# A nanobody against ribonuclease P protein component 4

How does a binder grip a surface where acids, bases and small nonpolar patches sit side by side? This site on ribonuclease P protein component 4, mostly helices and loops, requires matching charges and backbone hydrogen bonds while also covering exposed carbon.

Target: MNAIMKYNDQYKVRMIAKERIEKLFRLASECYSRDPVLADRYVELARKIGMKCQVRIPKRFKMYFCKECNSFLVPGANSRIRNRPDGKGKVIITCLKCETIKRYPMNREKIQRKKDFIE

Starting nanobody: QVQLQESGGGLVQAGGSLRLSCAVSGSLSSFYYMGWYRQAPGKQREFVASINSSGSTYYRDSVKGRFTISRDNAKNTVYLQMNSLKPEDTAVYYCNAARRRRRGRRGSDNYWGQGTQVTVSS

Co-folded model of the target and the binder:
């Protein structure tokens, strides 16, 4: 009996944590142009929740924060997206606050969905 | 222990110019990010301009072309040159600095100054 109850409680905790993480990324996207420091604090909180509740940050948000400084990243504002001319299908994202560079597989649909999150 | 001290604010007529300074105790080169924010009475604090350690700059749209942020590591000072000032630029201006936490830690430490008043009369 206790194993079934533990599973259901952990599931509920993880679902609540996921909802909070999504709300925090929405809050960051709504305030980043006005207050980038506040936006960065929302990212930091979302990552702390994910670590405590053992919930991964959804993949659709992975390009919208810097793992090194917790900055909320907006393409064209505080991050740069580049295609290498000979870069074997990679997209390069640079955090313009701390200058960390991250490479991602090129996928036009994935890039468009991530841009649409901001819009 | 880090201290930021803004100066250079004051009263100026519309169309005029001011240069704000932010003196940093210790070495400015230890900060990967410096920024200026402002807060008018009854409004939320808002981003104005920033400069990273490579010298790249970013500006709020309403100040692009009028304001210029710069840094002088030898003087441990960050500047905000404000030209073509408008009454809507009236606010308390705050300096912000960020540096990396020690090796093995994520995130950054953020520091703020006490602010300097800028008043633009029409």
């Amino acid at each position: 009996m206790n194993a079934i109850m533990k599973y259901n409680d952990q599931y509920k905790v993880r679902m609540i944590a996921k909802e909070r993480i999504e709300k925090l990324f929405r809050l960051a996207s709504e305030c980043y142009s006005r207050d980038p420091v506040l936006a960065d604090r929302y990212v930091e909180l979302a990552r702390k929740i994910g670590m405590k509740c053992q919930v991964r940050i959804p993949k659709r948000f992975k390009m919208y924060f810097c793992k090194e400084c917790n900055s909320f990243l907006v393409p064209g504002a505080n991050s740069r997206i580049r295609n290498r001319p000979d870069g074997k299908g990679k997209v390069i994202i640079t955090c313009l606050k701390c200058e960390t560079i991250k490479r991602y597989p090129m996928n036009r649909e994935k890039i468009q969905r991530k841009k649409d999150f901001i819009e | 222990q880090v201290q930021l001290q803004e100066s250079g604010g004051g009263l100026v007529q519309a169309g005029g110019s001011l240069r704000l300074s932010c003196a940093v105790s210790g070495s400015l080169s230890s900060f990967y990010y410096m920024g200026w924010y402002r807060q008018a009475p009854g409004k939320q604090r808002e981003f104005v301009a920033s400069i990273n350690s490579s010298g790249s700059t970013y500006y709020r749209d309403s100040v692009k072309g009028r304001f210029t942020i710069s840094r002088d590591n030898a003087k441990n000072t960050v500047y905000l040159q404000m030209n073509s000032l408008k009454p809507e630029d009236t606010a308390v201006y705050y300096c912000n600095a960020a540096r990396r936490r020690r090796r093995g830690r994520r995130g950054s430490d953020n520091y703020w100054g006490q602010g300097t008043q800028v008043t633009v009369s029409s």

All structures, and all gains, losses and ties, are computational estimates rather than measurements. Numbering is sequential along each chain, not by an antibody scheme. Each round mutates the binder and compares it with the reference, the best design so far. Mutations come in pairs, so neither alone can take the credit or blame.

## Around the target's K97, E99 and V37

Round 1 combines S54->N in CDR2 with R100->G in CDR3. S54 hydrogen-bonds to target E99, and R100 to the backbone of target C98. The mutant looks like a step backward in predicted binding. It cannot be placed reliably, perhaps because both bonds are disturbed.

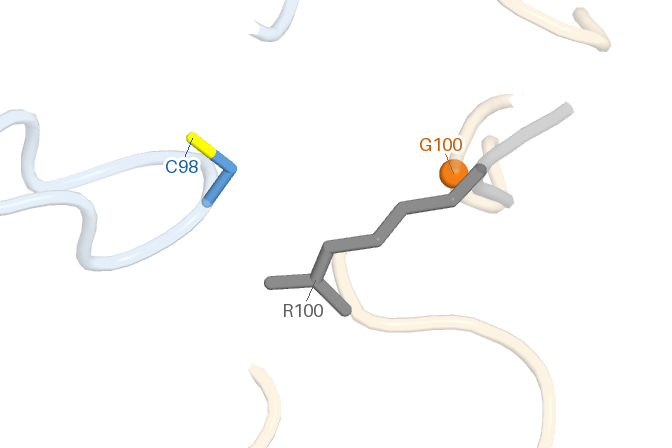
R100->G overlaid on the reference pose near target C98, with the old side chain gray, the new residue orange and the target blue. Here and below, any dashes link polar atoms that lie close in one sampled model; some don't hold up in repeat predictions, and the text doesn't count them.

Round 2 tries Y33->F in CDR1, where tyrosine rests against target K97, and S54->T at the E99 contact. The pair weakens predicted binding. The pose is uncertain, leaving it unclear why such conservative changes matter.

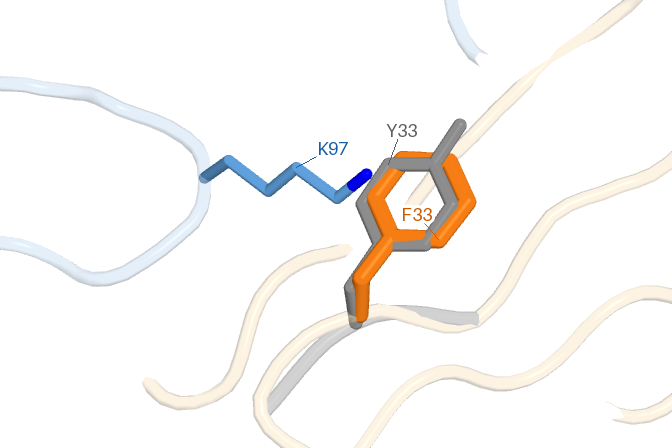
Y33->F overlaid on the reference pose beside target K97.

Round 3 makes N96->F and A98->G in CDR3. N96 grazes target V37, while A98 has no lasting partner. This variant is predicted to lower affinity. No dependable pose emerges; added bulk or a looser loop base could be responsible.

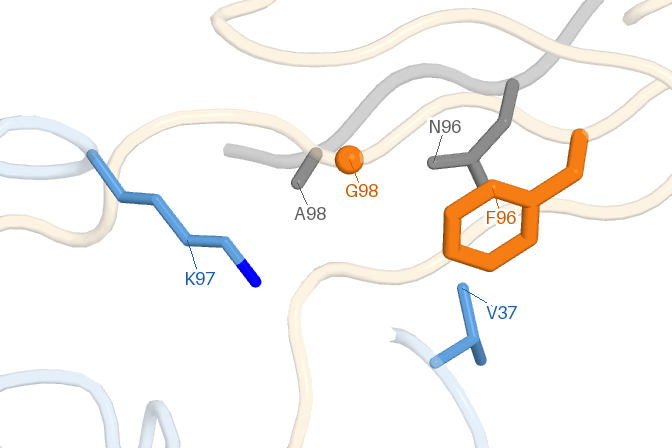
N96->F and A98->G with target V37 and K97.

Round 4 pairs Y33->D, at the K97 contact, with S53->R in CDR2, where serine hydrogen-bonds to target E99. The binder is now expected to bind far more avidly, and becomes the reference. D33 still leans on K97, while R53 only brushes E99. Elsewhere, binder R45 gains a backbone hydrogen bond to target R34, and binder R100 trades target C98 for E68 and T100. Binder Y58 loosens from target L96. Neither new residue forms a salt bridge, so broad charge matching and resettling may explain the gain.

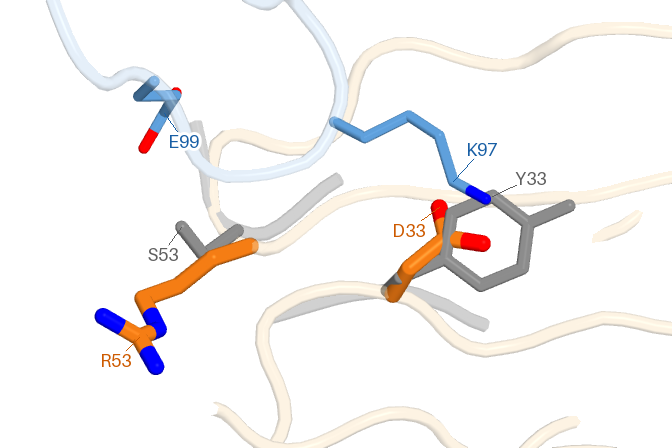
Y33->D and S53->R with target K97 and E99.

## The CDR2 flank and its neighbors

Round 5 introduces Y58->R and N96->Q. Y58 skims target A77 and L96, and N96 skims target V37. The mutant looks like an improvement in the model and becomes the reference. R58 hydrogen-bonds to the target's Y32 and lies against its N78, while Q96 settles onto V37. Both side chains plausibly benefit from longer reach.

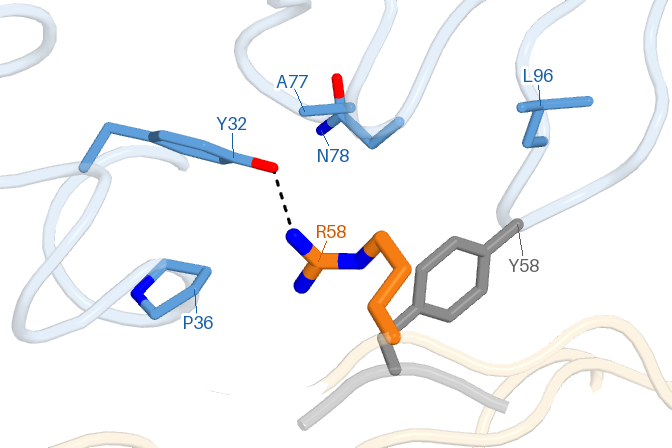
Y58->R among target Y32, P36, A77, N78 and L96.

Round 6 tests D33->P beside target K97 and R58->Y at the contact with target Y32 and N78. These mutations sharply weaken predicted binding. P33 keeps touching K97, and Y58 hydrogen-bonds to the backbone of target A77. However, the binder's Y32, Q44 and S54 lose contacts with target C69, R34 and E99, respectively, suggesting a widely disturbed fit.

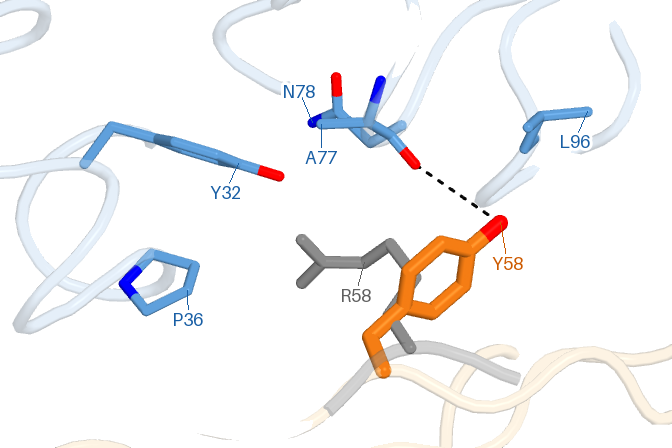
R58->Y among target Y32, P36, A77, N78 and L96.

Round 7 combines R53->H with N110->P in CDR3. The old residues lightly touch target E99 and V37, respectively. The variant is predicted to lower affinity greatly. Its placement is unreliable, possibly because proline constrains the CDR3 backbone.

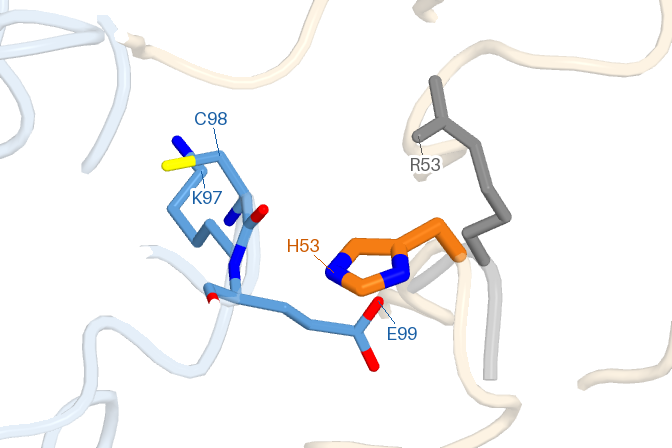
R53->H overlaid on the reference pose near target K97, C98 and E99.

## Along the target's E68, C69 and K97

Round 8 makes D33->N at the K97 contact and G107->V in CDR3, where glycine forms a backbone-to-backbone hydrogen bond with target E68. The binder may well bind much less avidly, the model suggests. N33 adds a hydrogen bond to K97's backbone, but V107 loses E68 and merely grazes target E44. Lost charge or a crowded loop could outweigh the new bond.

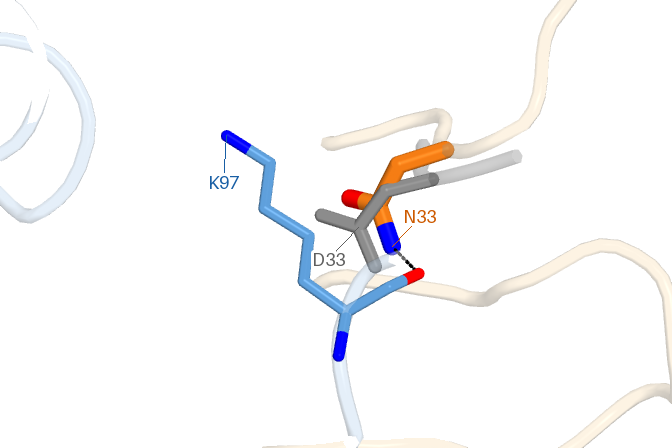
D33->N beside target K97.

Round 9 tries Y32->Q and R53->H. The binder's Y32, in CDR1, covers target C69, K97 and C98, while R53 brushes E99. Computationally, this looks like a wash, and the reference stays. Q32 retains only C98 and H53 has no steady partner, but binder R58 nestles against target Y32 and A77, perhaps compensating. Histidine is tolerated here, which points toward N110->P as the trouble in round 7.

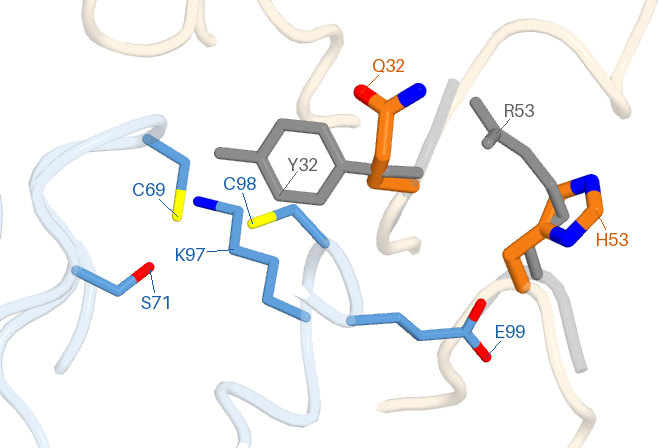
Y32->Q and R53->H with target C69, S71, K97, C98 and E99.

Round 10 pairs R58->S with G107->T, replacing residues that hydrogen-bond to target Y32 and E68. The pair weakens predicted binding. S58 seems too short to reach, and T107 only skims target E44 and N70. Binder D33 gains a salt bridge to K97, but binder R101 loses its bridge to E44. Like valine, threonine may distort a turn suited to glycine.

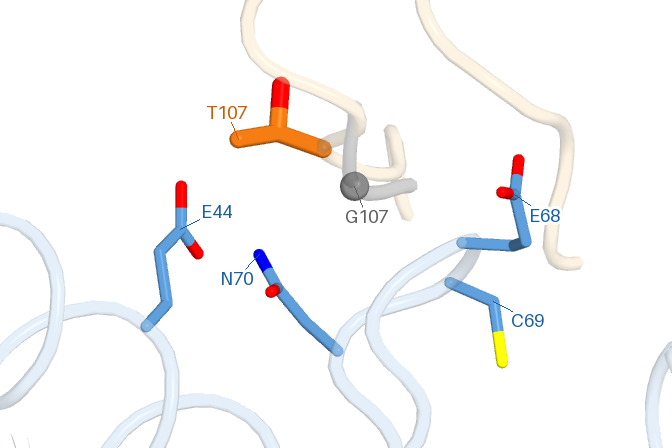
G107->T near target E44, E68, C69 and N70.

## The rim near the target's E99 and L96

Round 11 tests S54->K, at the hydrogen bond to target E99, and N110->S, at the light contact with target V37. The variant is predicted to reduce affinity. K54 forms a salt bridge with E99 and S110 still grazes V37, so the contacts do not explain the decline.

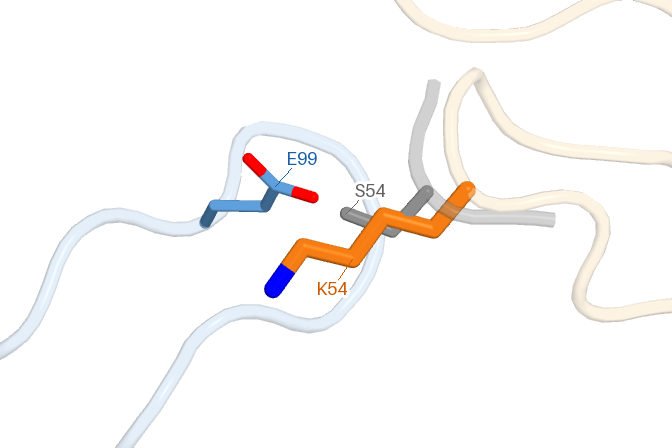
S54->K beside target E99.

Round 12 makes R53->K, near target E99, and R58->Y, beside target Y32 and N78. The binder is expected to hold less tightly. K53 finds no stable partner, and Y58 just brushes target A77 and L96. Since position 53 could lose its contact in round 9, losing R58 is the likelier cause.

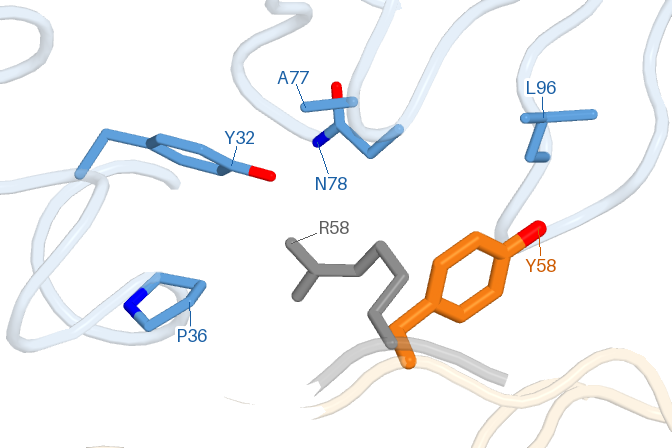
R58->Y with target Y32, P36, A77, N78 and L96.

Round 13 combines N52->D in CDR2 with G107->H. N52 hydrogen-bonds to the backbone of target L96, and G107 to that of E68. The mutant looks like a large step backward in the prediction, with no trustworthy pose. Aspartate lacks asparagine's side-chain hydrogen-bond donor, and histidine may crowd the turn.

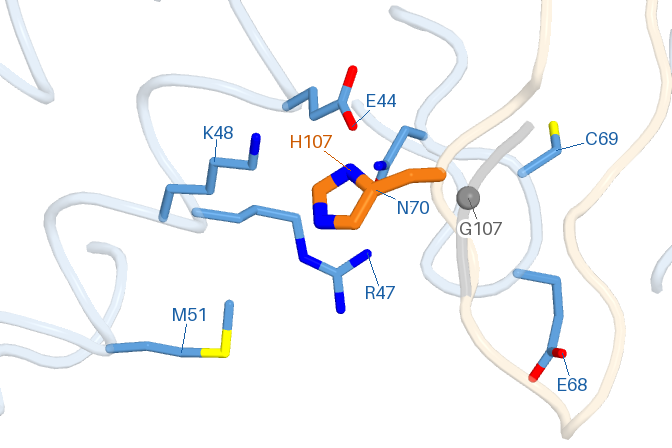
G107->H overlaid on the reference pose near target E44, E68, C69 and N70.

## CDR1 and CDR3

Round 14 tries D33->Y against target K97 and N110->E near target V37. Together they greatly weaken predicted binding. The pose is unresolved, but removing an acid beside lysine and adding one beside valine could both be costly.

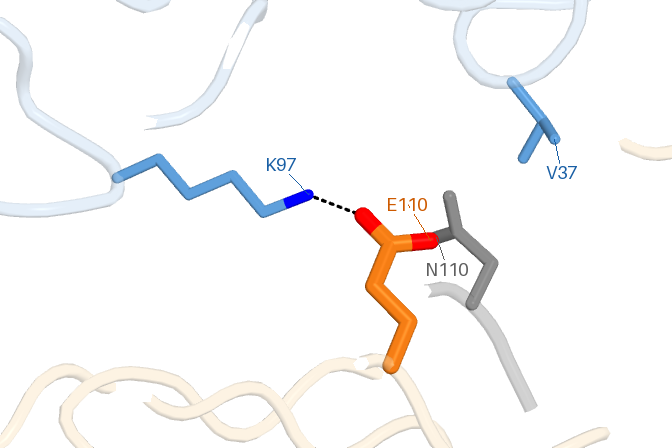
N110->E with target V37 and K97.

Round 15 introduces Y32->W and R105->F. The binder's Y32 covers target C69, K97 and C98, while R105 in CDR3 has no regular partner. The variant is predicted to enhance affinity and becomes the reference. W32 keeps the same neighbors, and F105 rests on target K48 and M51, whose long side chains probably suit an aromatic ring. Binder R106 gains a backbone hydrogen bond to target N70, and binder S108 switches its hydrogen bond from C69 to K97.

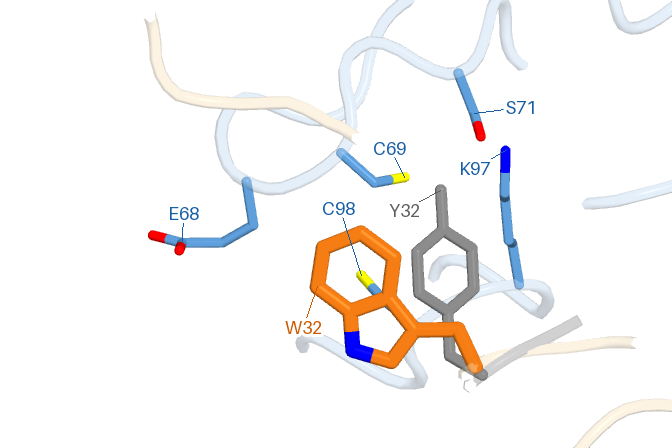
Y32->W among target E68, C69, S71, K97 and C98.

## What the target wants

The best design carries Y32->W, Y33->D, S53->R, Y58->R, N96->Q and R105->F. It has a confidently modelled interface and far better predicted binding than the start.

Final nanobody: QVQLQESGGGLVQAGGSLRLSCAVSGSLSSFWDMGWYRQAPGKQREFVASINRSGSTRYRDSVKGRFTISRDNAKNTVYLQMNSLKPEDTAVYYCQAARRRRRGFRGSDNYWGQGTQVTVSS

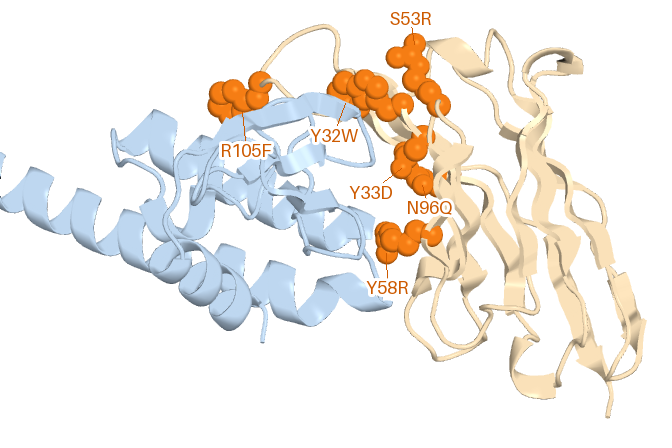
The final complex, with the target pale blue, the binder pale orange and mutated side chains as orange spheres.

The predictions favor aromatic rings at binder position 32, over target C69, K97 and C98, and at 105, over K48 and M51. They favor aspartate at 33 beside target K97, arginine at 58 reaching target Y32 and N78, and glutamine at 96 against target V37. Position 53 appears more tolerant.

Unchanged binder residues supply the rest. N52 and S54 hydrogen-bond to target L96 and E99, while R100, R101 and R106 pair with target E68 and E44. Framework residues Y37, Q44, R45, F47 and W112, never varied here, hold the target's R34 to V37 stretch.

The predictions discourage side chains at binder position 107, proline at 33 or 110, and replacing S54 or R58, though each lesson rests on paired mutations. A new hydrogen bond or salt bridge is not enough when the surrounding fit suffers.